Biochemist: The target is a bacterial phosphohydrolase: MSEVPLTSTVTCPNCGKKTEETMPEDSCQYFWECPHCGEVLKAKQEDCCVFCSYGDTACPPVQQDQHCC

The starting antibody Fv is: VH: EVQLVESGPALVKPTQTLTLTCSFSGFSVDDKYEAMSWIRQPPGKALEWLALIVGFTTSPYITYSSSLKTRLTISKDTSKSQVVLTMTNMDPVDTATYYCARVSNSRGSNDFYVDLWGRGTLVTVSS VL: QPVLTQPPSASGTPGQRVTISCSGSSSSFGHAHISWYQQVPGTAPKLLIYGNSKRPSGVPDRFSGSKSATSASLAISGLQSEDEADYYCAAFDFGDDVTLVFGGGTKLTVL

The two are predicted to dock like this:
């Protein structure tokens, strides 16, 4: 039903493992905890969300050409 | 009933270490994303942030006021529903009301805010 | 470190509308989510506004918040004597570390 992709594969910079995540439709997630090693990621300075920084798909608000949440 | 209650000494001497405990009840604590903070207010002065702790599964994320970070330690014990602040080398200028606070957010977003304040505890550092 | 600047005082008479400003040092303020706290003397602060303009349950709708790229405002319409208090703006800053910044506070006097 949504035309915006809601999943993103996050690559953990600490352990290198990939995790497919379901992203919030209407918000920008800032923190992400790696389910494999426990590393806590924060969105990079220029990015609004952790998926923009470390995922293969931007968060839904950014895909819709909106400002950072 | 949702409550945050600060406890600790009302009077400390210069150079001593202050330990404050925040006990919370009346809400379900999910370790992930649950955040707590310590904030102080010298008499007649503005609010000053001290520390933040954000819960995660493996280890909490912890930050401190940059000017005070070498003197502060914050920890959380979810099994006891407590957060503890330790502040070393107390000085008369540290006399203040110390508040613990619950920090809420919109599930993973950067919209953080303090949604609940404890009643505060006055700590006086003798001269 | 970011700084939030408020006027030290404000005043009004019952029934009037009063605004209290909160301006930020520039770099990250445009993306900040501003919250506002009321502190009646001798008591703990309480939340009035979060997310720039959102009002929690139990806060009267005569309290409202707004934000631009460089400033935020708390407005109190229909001013009442119980509104006499200190008002603080605050924001979490998401730089290298996540930190919380308070404004210096505004003492509101109801004349």
């Amino acid at each position: 039903m949504s035309e915006v992709p809601l999943t993103s594969t996050v690559t953990c910079p600490n352990c290198g493992k990939k995790t497919e995540e379901t992203m919030p439709e209407d918000s920008c997630q800032y923190f992400w905890e790696c389910p494999h090693c426990g590393e806590v990621l924060k969105a990079k300075q220029e990015d609004c969300c952790v998926f923009c920084s470390y995922g293969d798909t931007a968060c839904p608000p950014v895909q819709q050409d909106q400002h950072c949440c | 009933e949702v409550q945050l209650v600060e406890s600790g000494p009302a009077l400390v001497k210069p150079t001593q270490t202050l330990t404050l405990t925040c006990s919370f009840s009346g809400f379900s604590v999910d370790d992930k994303y649950e955040a707590m903070s310590w904030i102080r207010q010298p008499p007649g002065k503005a609010l000053e942030w001290l520390a933040l702790i954000v819960g995660f599964t493996t280890s909490p994320y912890i930050t401190y006021s940059s000017s005070l970070k070498t003197r502060l330690t914050i920890s959380k014990d979810t099994s006891k529903s407590q957060v503890v602040l330790t502040m070393t080398n107390m000085d008369p200028v540290d006399t203040a009301t110390y508040y613990c606070a619950r920090v809420s957010n919109s599930r993973g977003s950067n919209d953080f805010y303090v949604d609940l304040w404890g009643r505060g505890t006055l700590v006086t550092v003798s001269s | 470190q970011p700084v939030l600047t408020q006027p030290p005082s404000a005043s009004g008479t019952p029934g009037q509308r009063v605004t209290i400003s909160c301006s930020g040092s520039s770099s990250s303020f445009g993306h900040a989510h501003i919250s506002w706290y009321q502190q009646v003397p001798g008591t703990a602060p309480k939340l009035l506004i979060y997310g720039n303009s959102k009002r929690p349950s139990g806060v009267p709708d005569r309290f409202s918040g707004s934000k631009s790229a460089t400033s935020a405002s708390l407005a109190i319409s229909g001013l009442q004597s119980e509104d006499e208090a200190d008002y603080y703006c605050a924001a979490f800053d998401f730089g290298d570390d996540v930190t919380l910044v308070f404004g210096g506070g505004t003492k509101l006097t109801v004349l």

Structural biologist: All structures and binding effects here are predictions from modelled interfaces, not measurements.

Biochemist: Numbering each chain sequentially, VH T58 hydrogen-bonds through its backbone to target E33, VH P60 has no steady contact, and VL H33 bonds to target C69's backbone. Is VH T58L/P60S with VL H33Y worse at binding than the start?

Structural biologist: No, it's predicted to be better, and becomes the current lead. L58 keeps the bond and packs against target E33, P35 and G38, plausibly helping, though no substitution is isolated. S60 stays unengaged, and VL Y33 grazes target C68.

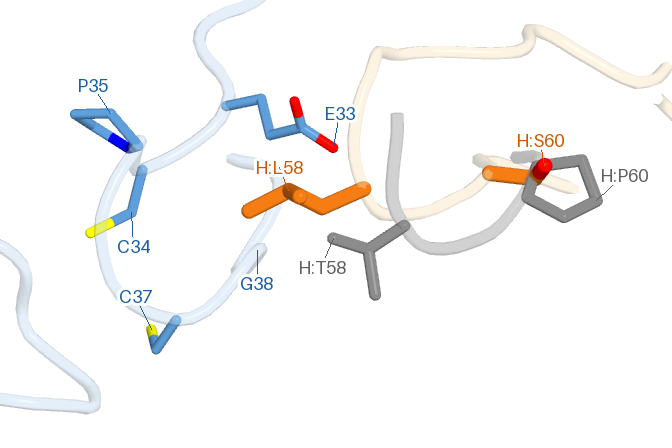
VH T58L/P60S near target E33, P35 and G38, with old side chains gray, new ones orange and target residues blue. Only one of the repeated predictions is pictured each time, with dashes for its possible hydrogen bonds; a bond that most other predictions lack is treated as absent in the text.

Biochemist: VH G108 pairs backbones with target Y30, and VL G95 skims target K42 and Q45. Will VH G108L with VL G95D engage more strongly?

Structural biologist: Yes, in the model, and both carry forward. L108 trades its bond for packing against target H67 and C68, while D95's backbone bonds to target Q45. Either could contribute.

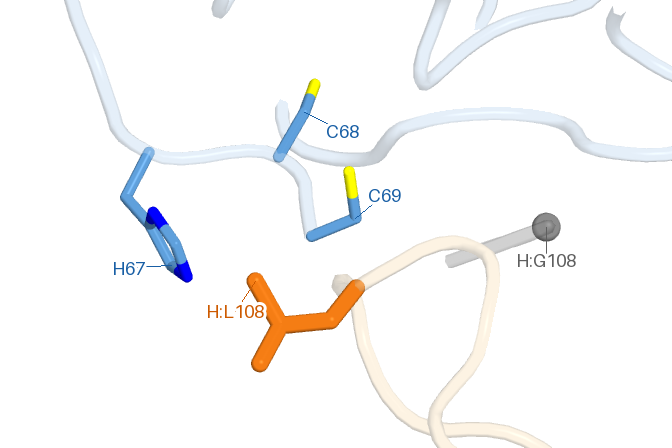
VH G108L by target H67 and C68, with the old binder overlaid on the new pose.

Biochemist: Determine whether binding rises when VH L58R/L108F replaces those leucines against target P35 and H67.

Structural biologist: No, predicted binding falls sharply. R58 bonds to target P35's backbone but stops packing on P35 and G38; F108 leaves target H67 and C68 for Y30's backbone. Lost packing may explain it.

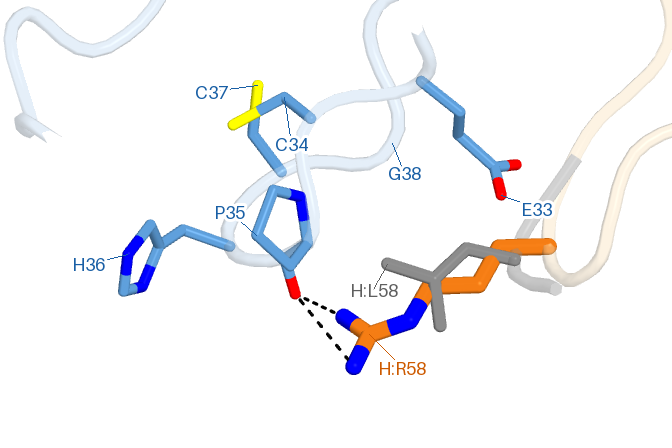
VH L58R beside target E33, P35 and G38.

Biochemist: VH F56 rests on target F31, E33 and V40. VH R107 touches target S27 and bonds to the D26 and C28 backbones. Is VH F56W/R107S worse than the current lead?

Structural biologist: Yes, it's predicted to be far worse. W56 retains only target F31, and S107 loses target D26. Tryptophan may be too bulky, and serine too short.

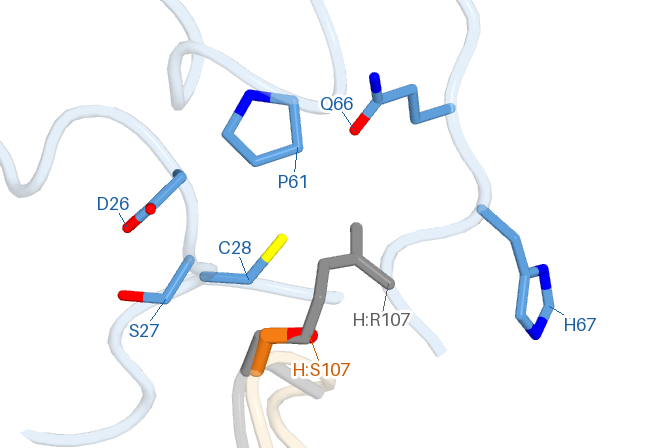
VH R107S near target D26, S27 and C28.

Biochemist: VH T57's backbone bonds to target E33. Will T57P strengthen engagement?

Structural biologist: Yes, predicted binding strengthens, making this the current lead. Proline only brushes target E33, so contacts don't explain the gain; it may stiffen the loop favorably.

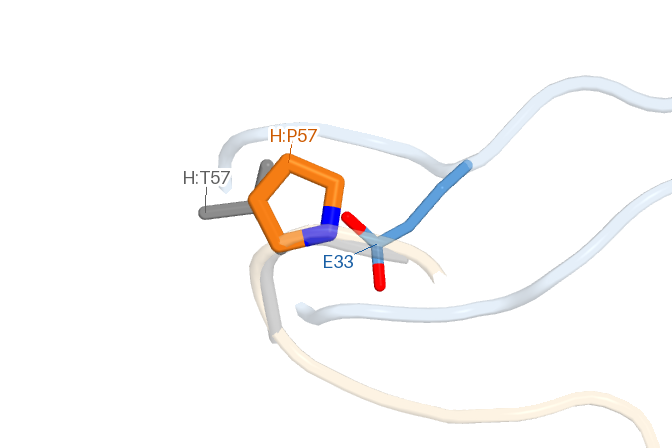
VH T57P beside target E33.

Biochemist: Does binding rise after VH F56Y, at the ring contacting target F31, E33 and V40?

Structural biologist: No, it falls steeply in the model. Tyrosine packs against target Q29 and F31 and bonds to F31's backbone, leaving E33 and V40. VH L58 also loses packing. Accommodating the hydroxyl probably displaces the loop.

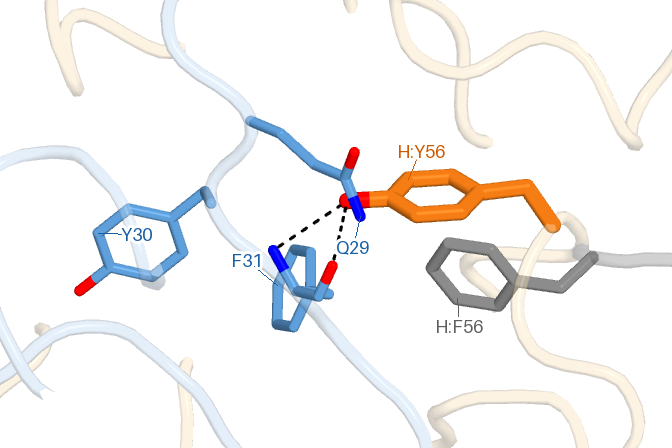
VH F56Y by target Q29 and F31, with the old binder overlaid on the new pose.

Biochemist: VH P57 grazes target E33, while VH S59 hydrogen-bonds to target E33 and G38. Is VH P57I/S59D worse?

Structural biologist: Yes, far worse by prediction, with no reliable pose to read contacts from. Aspartate might repel target E33, and losing proline might loosen the loop.

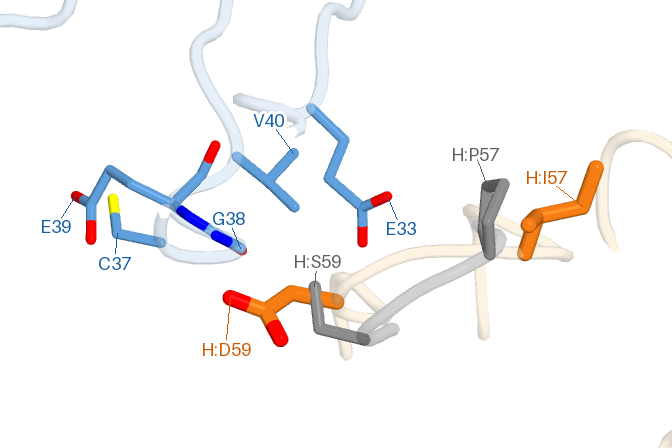
VH P57I/S59D laid onto the earlier pose, near target E33 and G38.

Biochemist: VH R107 lies along target D26, S27 and C28. Will R107W engage more strongly?

Structural biologist: No, much less strongly, the model suggests. Tryptophan merely skims target P24 and S27, and other contacts with target H67 disappear. The rigid ring apparently cannot replace arginine's flexible, hydrogen-bonding reach.

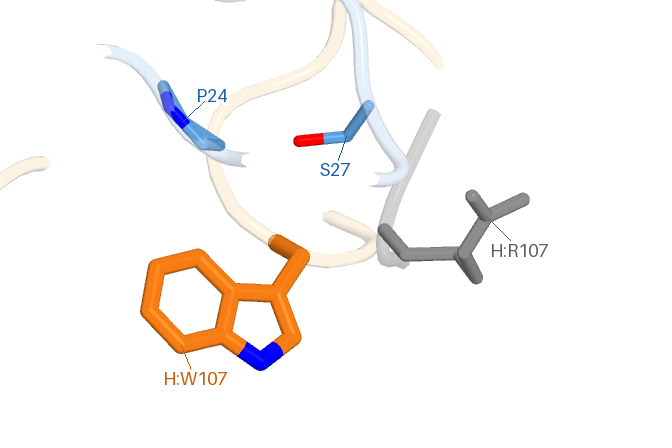
VH R107W by target P24 and S27, with the old binder overlaid on the new pose.

Biochemist: VH N110 touches target C69, and VL D95's backbone bonds to target Q45. Determine whether binding rises after VH N110Y with VL D95N.

Structural biologist: No, predicted binding falls. Y110 reaches target C28, Y30 and C48, and N95 bonds to target Q45. However, VH Y33 and V54 come off target F31, perhaps outweighing those gains.

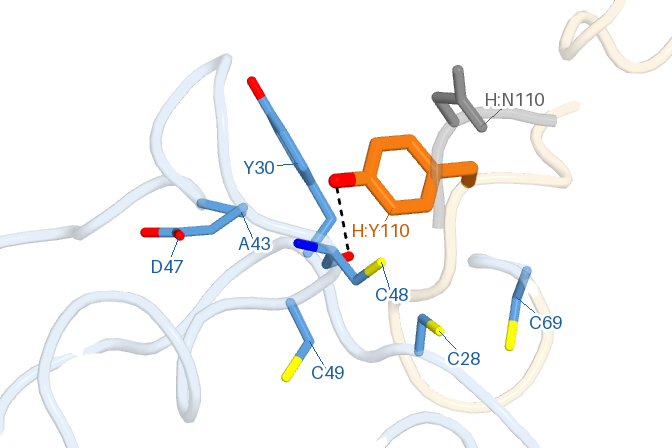
VH N110Y among target C28, Y30 and C48.

Biochemist: VH L58 covers target E33, P35 and G38, and VH L108 covers target H67 and C68. Is L58I/L108Y worse?

Structural biologist: No, they're comparable in the model, so the current lead stays. Both replacements preserve those contacts, suggesting that packing matters more than exact identity.

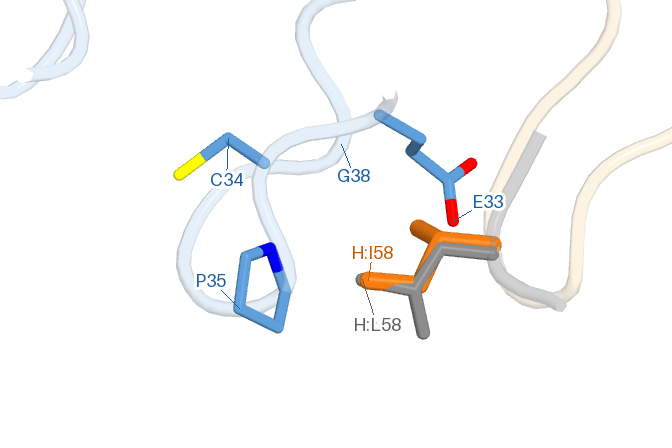
VH L58I against target E33, P35 and G38.

Biochemist: VH R107L/L108E changes residues contacting target D26 and H67, among others. It comes with VL F94L, where phenylalanine touches target Y30 and its backbone bonds to Q45. Will this variant engage more strongly?

Structural biologist: No, weaker binding is expected. L107 keeps target S27 and C28 but loses D26, E108 has no stable partner, and L94 keeps only target Y30. Any of these losses could matter.

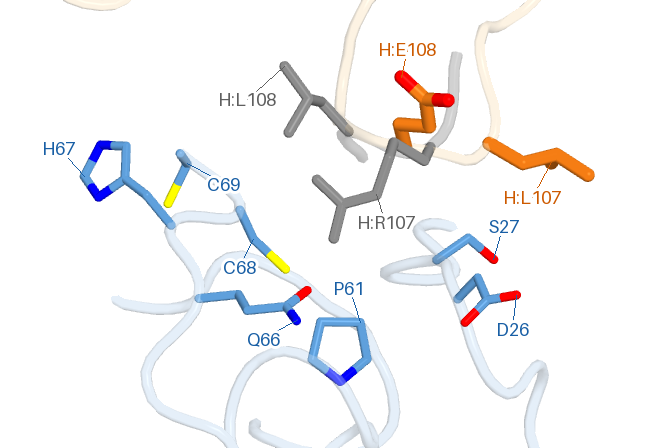
VH R107L/L108E near target D26, S27 and H67.

Biochemist: Does binding rise after VH P57R/L58D/L108G, changing two residues by target E33 and the leucine on H67 and C68?

Structural biologist: No, computed binding drops sharply. R57 hardly engages, D58 puts negative charge beside target E33, and G108 swaps packing for backbone bonds to target Q29 and Y30. Repulsion and lost packing are likely contributors.

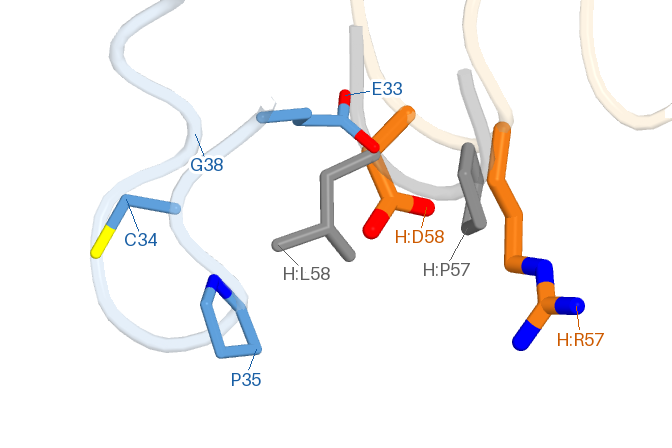
VH P57R/L58D near target E33 and P35.

Biochemist: Is VH R107Y worse, replacing the arginine along target D26, S27 and C28?

Structural biologist: Yes, it's predicted to be worse. Tyrosine just brushes target S27 and loses the bonds to both backbones, again suggesting that rings fit poorly here.

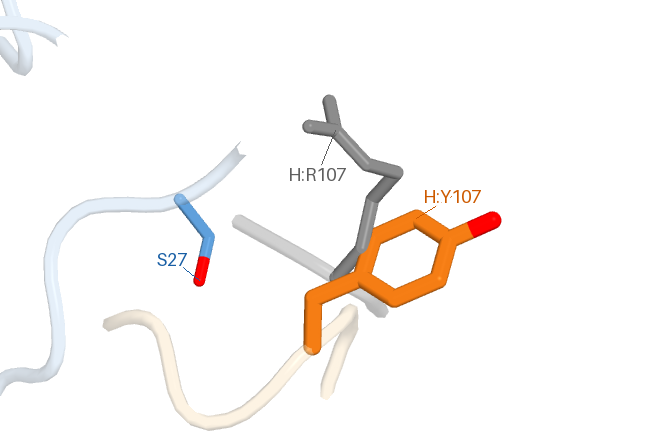
VH R107Y by target S27, with the old binder overlaid on the new pose.

Biochemist: VH Y33 leans on target F31, and VL F94 contacts target Y30 and Q45. Will VH Y33M with VL F94H engage more strongly?

Structural biologist: No, less strongly in the model. Both retain their packing partners, but H94 lacks the bond to target Q45. That loss or poorer aromatic packing could be responsible.

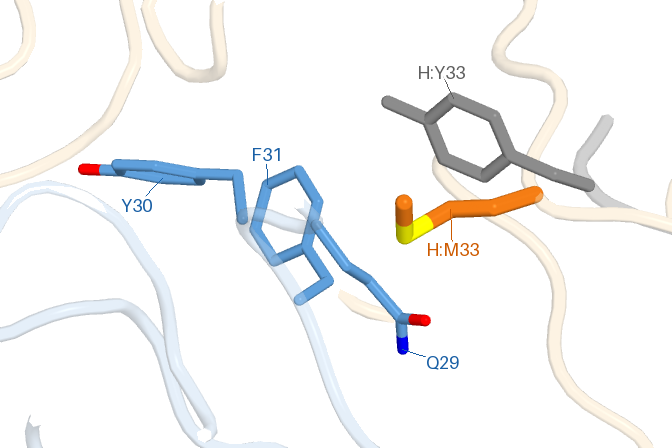
VH Y33M beside target F31.

Biochemist: VH F112 also packs against target F31. Determine whether binding rises after F112V.

Structural biologist: No, predicted binding falls a long way. Valine makes no lasting contact, and VH residues 107 to 109 change partners. The larger ring probably both reaches the target and positions the loop.

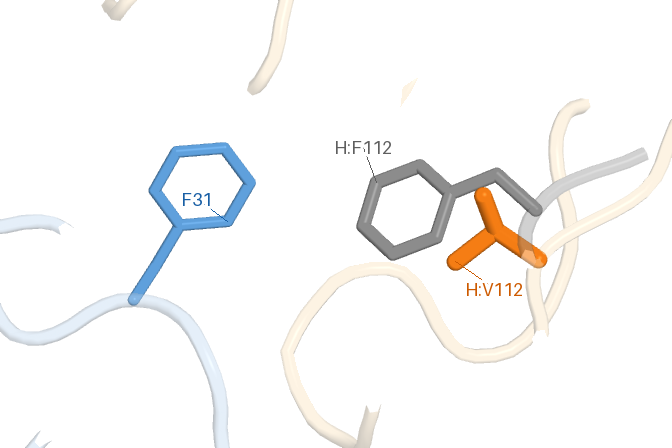
VH F112V near target F31.

Biochemist: VH F56 spans target F31, E33 and V40, while VL V98 touches target Y30 and F31. Is VH F56L with VL V98F worse?

Structural biologist: Yes, it's predicted to be much worse. L56 loses target F31, while F98 keeps both partners. The missing VH ring or crowding from the new VL ring could explain it.

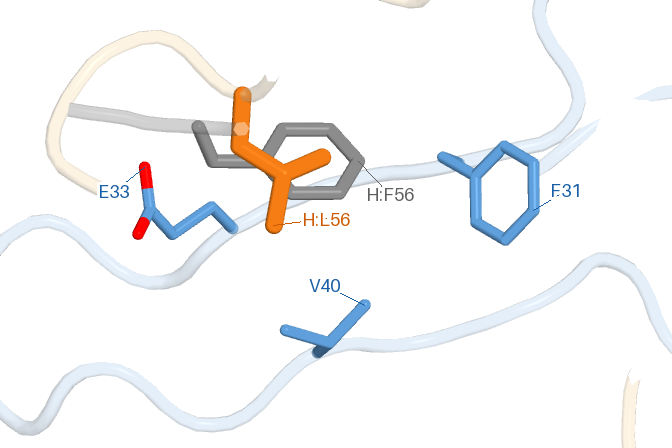
VH F56L beside target F31, E33 and V40.

Biochemist: Which design is best overall?

Structural biologist: The one carrying VH T57P/T58L/P60S/G108L and VL H33Y/G95D. It is predicted to bind far better than the start, with a confidently modelled interface.

Its sequence is: VH: EVQLVESGPALVKPTQTLTLTCSFSGFSVDDKYEAMSWIRQPPGKALEWLALIVGFPLSSYITYSSSLKTRLTISKDTSKSQVVLTMTNMDPVDTATYYCARVSNSRLSNDFYVDLWGRGTLVTVSS VL: QPVLTQPPSASGTPGQRVTISCSGSSSSFGHAYISWYQQVPGTAPKLLIYGNSKRPSGVPDRFSGSKSATSASLAISGLQSEDEADYYCAAFDFDDDVTLVFGGGTKLTVL

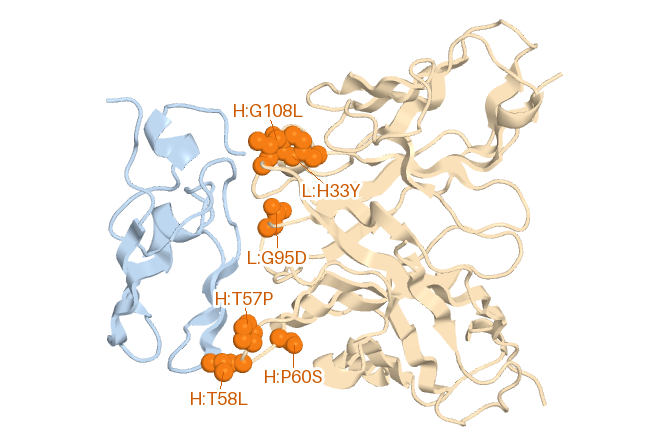
The final complex, with the target pale blue, the binder pale orange and substituted side chains as orange spheres.

Biochemist: What does this target want from a binder?

Structural biologist: The predictions favor hydrophobic cover for target Y30 and F31, supplied by VH Y33, V54, F56, Y61 and F112, plus VL F94 and V98. Single substitutions most clearly support phenylalanine at VH 56 and 112.

Near target E33, they favor proline at VH 57, a branched hydrophobic residue at 58 and the hydrogen-bonding serine at 59. Along the target's loops, they favor arginine at VH 107 and a VH 108 side chain that packs against target H67 and C68, as leucine and tyrosine do. Support for 58, 59 and 108 comes only from combined substitutions.

They argue against acidic residues near target E33, aromatics at VH 107, shrinking VH F112, and adding even a hydroxyl to VH F56.